Side-chain recognition between a minibinder and A-type ATP synthase subunit F

The target is A-type ATP synthase subunit F from the Asgard group: MVGDKIAVIGDRDTVVGFRMAGVSETAVPTGPDETEDALKHYFRDPDIGLIVITEPLAKTVEKTILELSQVPVPVIMLIPDRNGSTGAYESVLRELVRRAVGLEIDI

The starting binder is a helical miniprotein of 72 residues: SEAEGLLRAMRVAERYLGRNAANPAMRVQARGIAENFYARAIRFALASDDPDDVREVLDLATDLYERYVINN

The predicted pose of the binder on its target:
Amino acid sequence: MVGDKIAVIGDRDTVVGFRMAGVSETAVPTGPDETEDALKHYFRDPDIGLIVITEPLAKTVEKTILELSQVPVPVIMLIPDRNGSTGAYESVLRELVRRAVGLEIDI
Amino acid sequence: SEAEGLLRAMRVAERYLGRNAANPAMRVQARGIAENFYARAIRFALASDDPDDVREVLDLATDLYERYVINN
Repeated sequence: MVGDKIAVIGDRDTVVGFRMAGVSETAVPTGPDETEDALKHYFRDPDIGLIVITEPLAKTVEKTILELSQVPVPVIMLIPDRNGSTGAYESVLRELVRRAVGLEIDI
Repeated sequence: SEAEGLLRAMRVAERYLGRNAANPAMRVQARGIAENFYARAIRFALASDDPDDVREVLDLATDLYERYVINN
């Protein structure tokens, strides 16, 4: 089925948790270039409907996330890592909503 | 469509989040995912003029929120 898999991009601890839950498409990049490569790899995969990326890694590639998020599939979602949430989550989410609806909506 | 994208992503998340409910790290991540989908669902609902799509998106997002934010 098109779009029926999840991909997880994050730190080792986050990825291990998702792999234990049955996620086979995971990446543990060590810098912005590897993070961007993983994002684009999963974005191009028609089986992936959801890409989950931890906030610290997402902050290093915000421009790419915004560019790729201009289409509705796959959904690219920021999550906190084990160290908790950061401001990057709210900033990227607000920008995605602004592009999708043409208005900024306060949360 | 945006509704189809959100619904597919939520259904994918639903499948994987339930498989490891005993893992404390997964509880934090599942909560974050459910909260994110809820926010996206509200924004979709405010922008959409299709009441059937709005109902379907909000129903699923609310179900995830109840399971992974409220009952987690």

The site is largely hydrophobic. The target's strands supply Ile6, Leu50, Val75, Met77 and Ile79, and an adjoining helix adds Phe18 and Ala21. The binder lays its first two helices across this surface. All structures and effects on binding described here are computed, and none has been tested by experiment. Each design is made from and compared with the reference, the best design so far, which is initially the starting binder.

N36L replaces an asparagine in the binder's second helix that rests against target Met77. The modelled interface deteriorates sharply, and no reliable binding arrangement emerges. Leucine might seem a natural partner for methionine, but the result suggests that this position needs a side chain able to form hydrogen bonds.

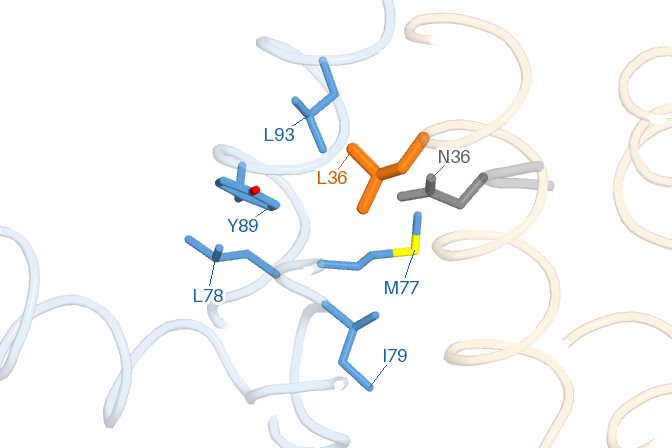
N36L near target Met77 and Leu78, with the old side chain gray, the new one orange and target residues blue. In every panel, a dashed line is a polar contact in that particular model; only those that persist from model to model count as bonds in the text.

In the first helix, Y16W enlarges a ring that touches target Ile6, Gly22 and Val23. The change is predicted to weaken binding. Tryptophan keeps Val23 but trades the other two for target Phe18 and Ala21, while binder Ile33 loses target Ile79. The larger ring probably cannot settle where tyrosine does.

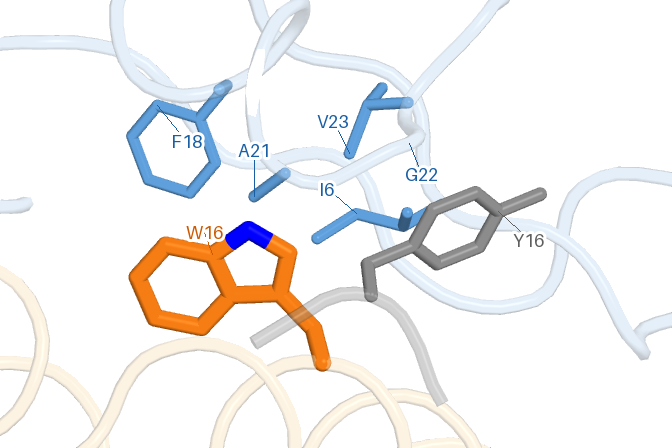
Y16W among target Ile6, Phe18, Ala21, Gly22 and Val23.

G5K/R40L/R43L alters three binder residues. Gly5 grazes target Pro72, Val73 and Val75, Arg40 lies on target Val75 and hydrogen-bonds to the Ile76 backbone, and Arg43 has no steady partner. The modelled interface deteriorates. Lys5 meets target Pro72 and Val73, and Leu43 reaches target Val97, but Leu40 makes little contact. Losing the backbone bond is a plausible cause, though the changes cannot be separated.

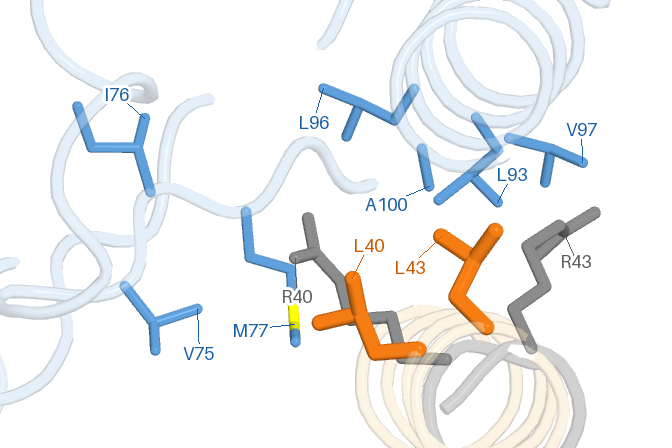
R40L and R43L with target Val75, Ile76, Met77 and Val97.

Q29T shortens a second-helix glutamine that contacts target Phe18 and Ile79 and hydrogen-bonds to the Pro80 backbone. Predicted binding weakens greatly, and the binder cannot be placed with confidence. Threonine may lack the necessary reach, and its branching next to the backbone is also less suited to a helix.

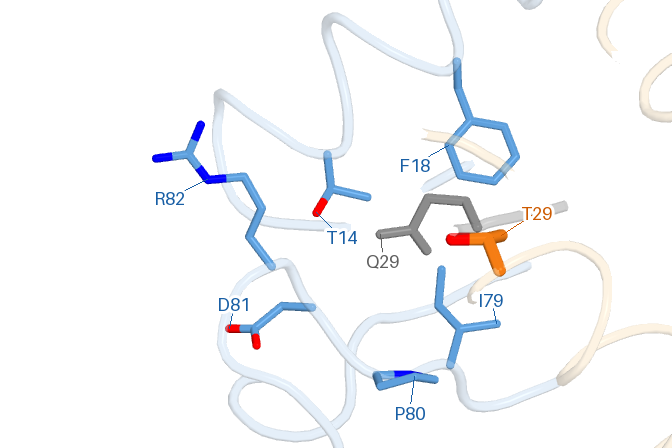
Q29T beside target Phe18, Ile79 and Pro80.

Binder Ala13, in the first helix, only brushes target Leu50. With A13W, the modelled interface deteriorates severely and no dependable complex forms. The light contact of alanine evidently need not mean spare room, and an indole ring probably crowds the two surfaces apart.

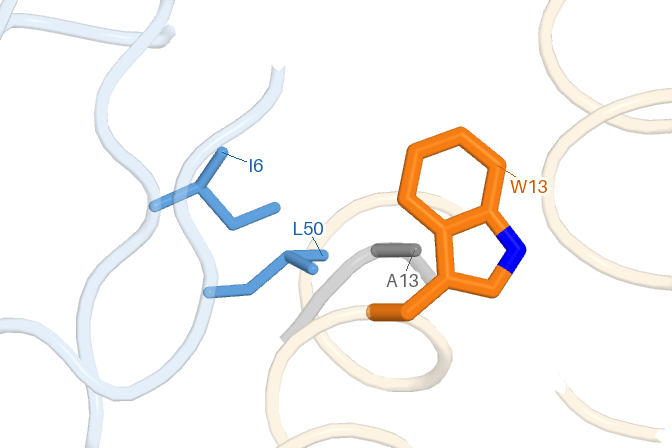
A13W next to target Ile6 and Leu50.

V12Q/R19I/N36Y changes a valine lying on target Asp4, Lys5 and Ile6, an arginine on target Ala21, and the asparagine on target Met77. The combination is predicted to weaken binding greatly. It leaves no trustworthy contacts to inspect. A partly buried amide at position 12 or a bulky ring at 36 could be responsible, but no change is tested alone.

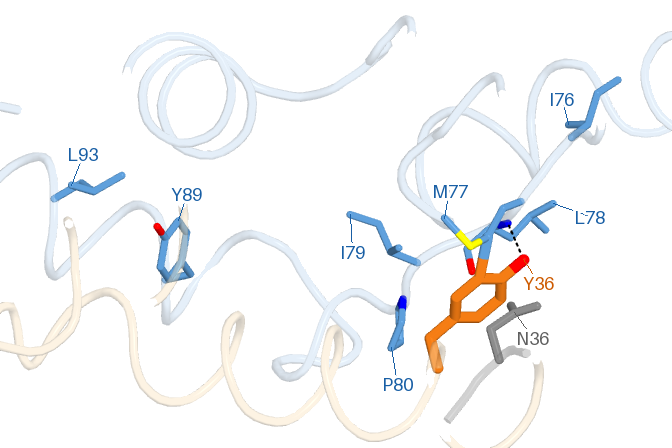
N36Y with target Met77, Leu78, Ile79 and Tyr89.

V12I adds one carbon to the same first-helix valine over target Asp4, Lys5 and Ile6. The modelled interface improves greatly, and this design becomes the reference. Isoleucine keeps those partners and extends to target Gly49 and Leu50, while binder Arg8 gains contact with target Val2. The extra carbon appears to fill a gap between neighboring segments of the target.

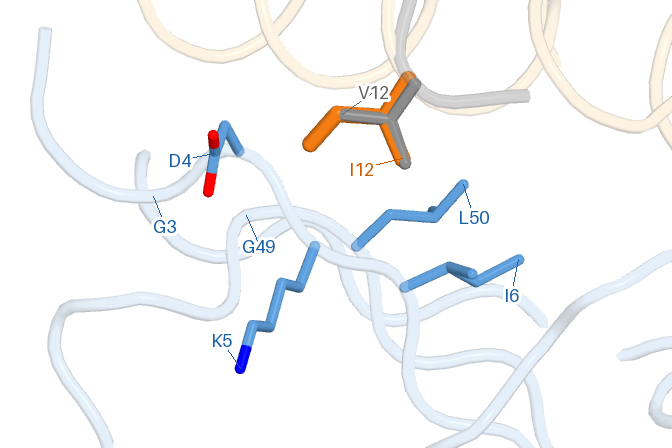
V12I with target Asp4, Lys5, Ile6, Gly49 and Leu50.

R40I replaces the second-helix arginine that touches target Val75 and bonds to the Ile76 backbone. A large loss of binding is predicted. Isoleucine merely skims target Met77, and binder Ile33 loses target Phe18. Like leucine before it, isoleucine has no side-chain hydrogen-bond donor, which supports the idea that arginine fastens the binder to this strand.

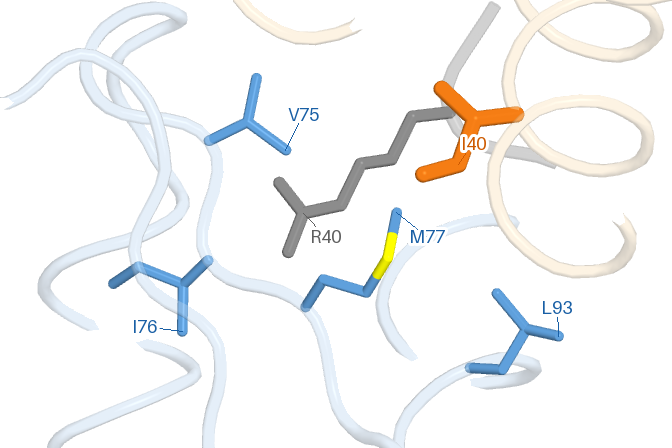
R40I near target Val75, Ile76 and Met77.

In the first helix, R8M exchanges an arginine that lies along target Val2 and Gly3 and hydrogen-bonds to the Val2 backbone. The modelled interface deteriorates. Methionine contacts target Val2 and Asp4 without that bond, and more distant hydrogen bonds to target Pro80 and Tyr89 also disappear. A polar tip seems better suited to this loop.

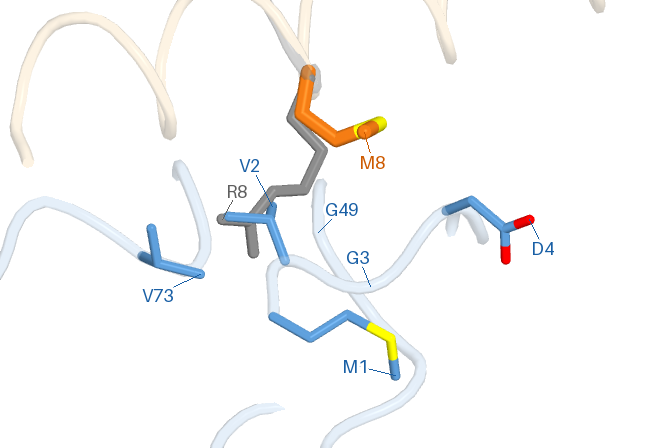
R8M beside target Val2, Gly3 and Asp4.

F37W enlarges the second-helix phenylalanine seated on target Leu50 and Met77. It is predicted to weaken binding severely, with no well-defined placement of the binder. Phenylalanine probably fits this central hydrophobic patch closely enough that a fused second ring cannot be accommodated.

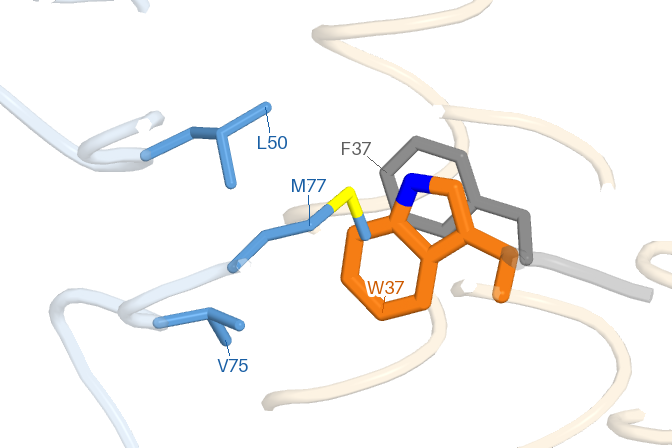
F37W with target Leu50, Val75 and Met77.

R43E reverses the charge of a second-helix residue that scarcely reaches target Leu96. The modelled interface improves, and the change joins V12I in the reference. Glu43 now rests on Leu96, and binder Tyr38, Ile42 and Ala45 gain target Leu93, Leu96 and Ile105, respectively, although binder Arg8 loses its hold on target Val2. Relief of repulsion from target Arg99 may let the target's C-terminal helix settle closer, but no salt bridge is seen.

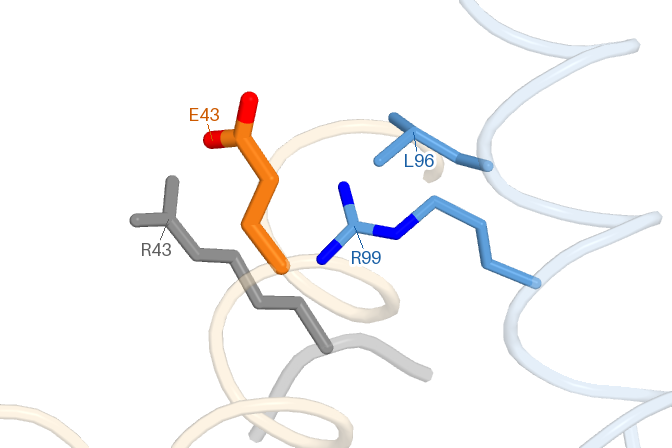
R43E near target Leu96 and Arg99.

G5K/R31L/L46K changes the glycine near target Pro72, an arginine with no steady partner, and a second-helix leucine that contacts target Arg99, Ala100 and Ile105. Predicted binding falls steeply. The binder shifts, Lys5 touches target Pro72 and Val75, and binder Ala9 loses target Leu50. Neither Leu31 nor Lys46 holds the target. A charge replacing the leucine's nonpolar contact may be costly, as may added bulk at position 5.

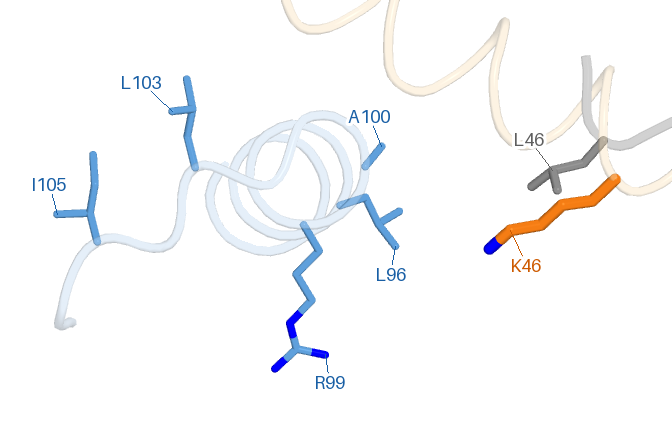
L46K among target Arg99, Ala100, Leu103 and Ile105.

N20L/N36R/I70L touches all three binder helices. Asn20 bonds to the backbone of target Gly17 and contacts Met20 and Ala21, Asn36 lies against target Met77 and Tyr89, and Ile70 has no steady target contact. The design is predicted to strengthen binding, and all three changes enter the reference. Leu20 meets target Phe18 and Ala21. Arg36 keeps the asparagine's partners and adds target Ile79, a salt bridge to Glu55 and a hydrogen bond to the Leu78 backbone. These gains plausibly outweigh the hydrogen bonds lost at binder positions 20 and 29, though no single change can take the credit.

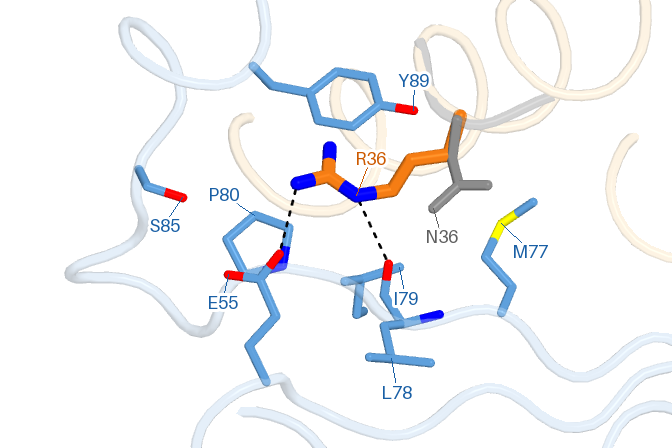
N36R with target Glu55, Met77, Leu78, Ile79 and Tyr89.

R19K substitutes lysine for a first-helix arginine that touches target Ala21 and bonds to its backbone. The modelled interface is about as good as before, and the reference stays. Lysine keeps the contact without the hydrogen bond, suggesting that this particular bond contributes little.

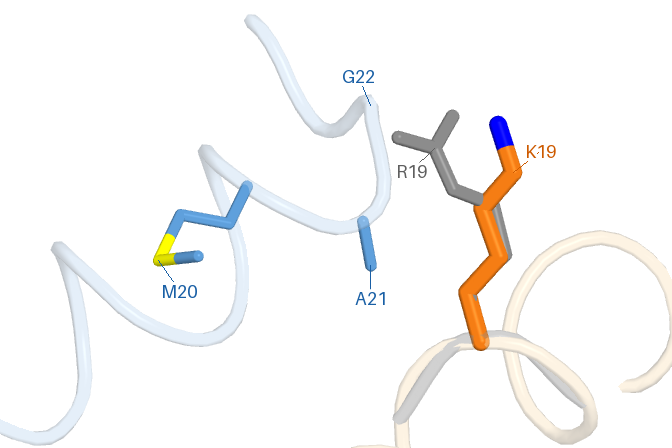
R19K beside target Met20, Ala21 and Gly22.

Q29V/I33Y/E35M alters the second helix, where Gln29 touches target Ile79, Ile33 touches target Phe18 and Met77, and Glu35 touches target Tyr89. Together the changes are predicted to weaken binding. Val29 meets target Phe18, Asp81 and Arg82, Tyr33 moves to target Leu50, Val52 and Ile79, and Met35 spreads over target Thr86, Tyr89 and Glu90. Binder Val28 and Arg36 lose target Pro80 and Ile79, respectively. The new contacts may displace better-fitting ones, but they do not reveal which change is responsible.

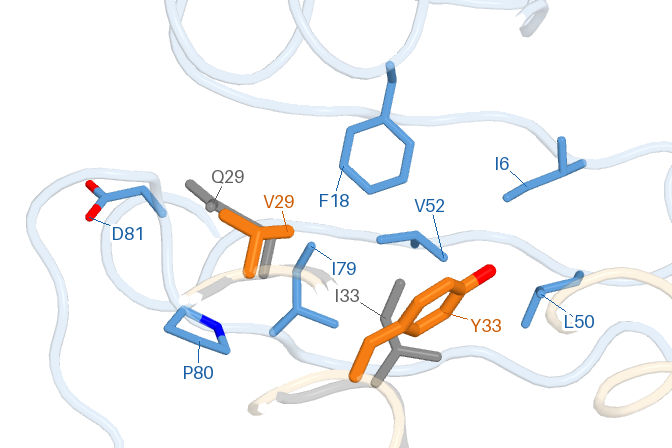
Q29V and I33Y with target Phe18, Leu50, Val52, Ile79 and Asp81.

L20I moves the branch point of the binder leucine lying on target Phe18 and Ala21. Predicted binding is essentially unchanged, so the reference keeps leucine. Isoleucine retains only Phe18, and binder Val28 gains target Thr86. The position appears tolerant of either aliphatic shape.

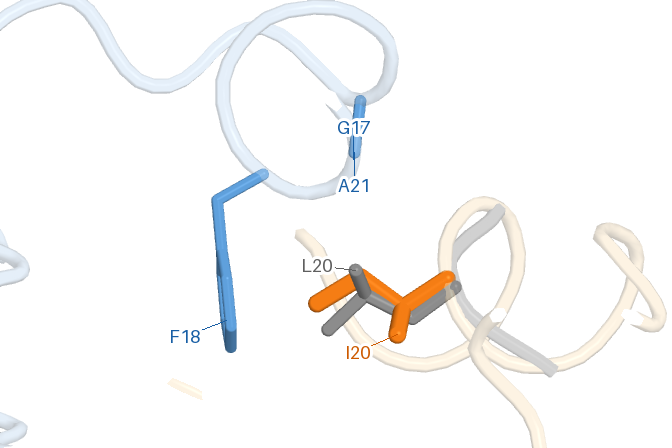
L20I near target Gly17, Phe18 and Ala21.

A9Y puts a ring in place of the first-helix methyl group that sits against target Leu50 and Val75. The modelled interface deteriorates markedly. Tyrosine touches target Gly49 and Val75, while binder Ile12 loses target Lys5, Ile6 and Gly49. The ring probably props the helix away from the strands and undoes its neighbor's packing.

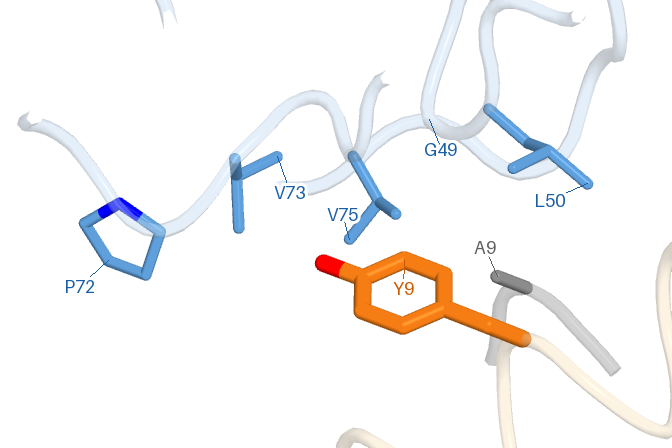
A9Y with target Gly49, Leu50 and Val75.

A9G/F37N/L46A shrinks three binder residues: Ala9 on target Leu50 and Val75, Phe37 on target Leu50 and Met77, and Leu46 on target Arg99, Ala100 and Ile105. The design is predicted to weaken binding greatly. Gly9 and Asn37 keep only glancing contacts, and Ala46 has no steady partner. Loss of hydrophobic packing is the likely reason, with each change's share unknown.

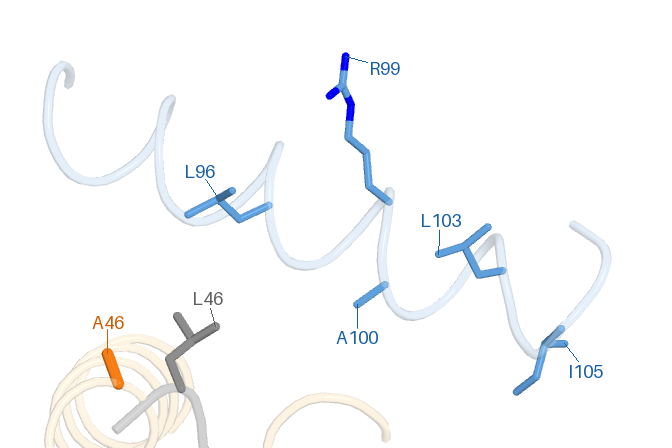
L46A near target Arg99, Ala100 and Ile105.

The best design overall carries V12I/N20L/N36R/R43E/I70L and is predicted to bind far better than the starting binder, through a confidently modelled interface. Its sequence is: SEAEGLLRAMRIAERYLGRLAANPAMRVQARGIAERFYARAIEFALASDDPDDVREVLDLATDLYERYVLNN

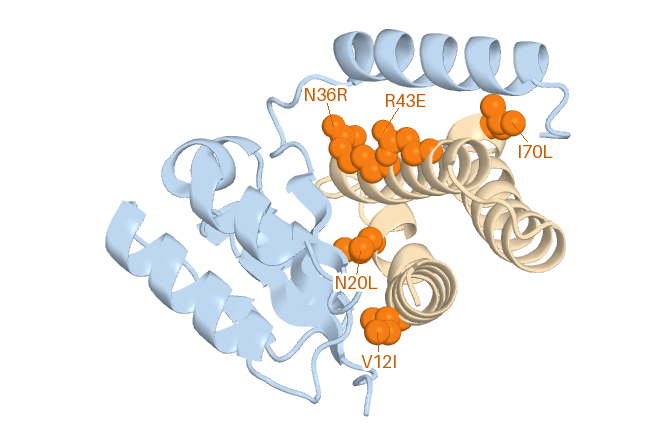
The whole final complex, with the target pale blue, the binder pale orange and the side chains that differ from the start as orange spheres.

The predictions favor a closely fitted hydrophobic core over the target's strands and Phe18. On the binder this means small residues at positions 9 and 13, isoleucine at 12, tyrosine at 16 and phenylalanine at 37, with Ile33 alongside. Leucine and isoleucine serve about equally at position 20, as do arginine and lysine at 19.

Around that core, the predictions favor long polar side chains. Binder Arg40 reaches the backbone of target Ile76, arginine does better than methionine at position 8, and glutamine does much better than threonine at 29. Binder Arg36, assessed only in combination, links target Glu55 and the Leu78 backbone. Toward the target's C-terminal helix, glutamate is preferred to arginine at position 43, and leucine is probably useful at 46.

The changes to avoid, on these estimates, are large rings at binder positions 9 and 13, tryptophan at 16 or 37, aliphatic replacements at 36 or 40, and trimming several hydrophobic contacts at once.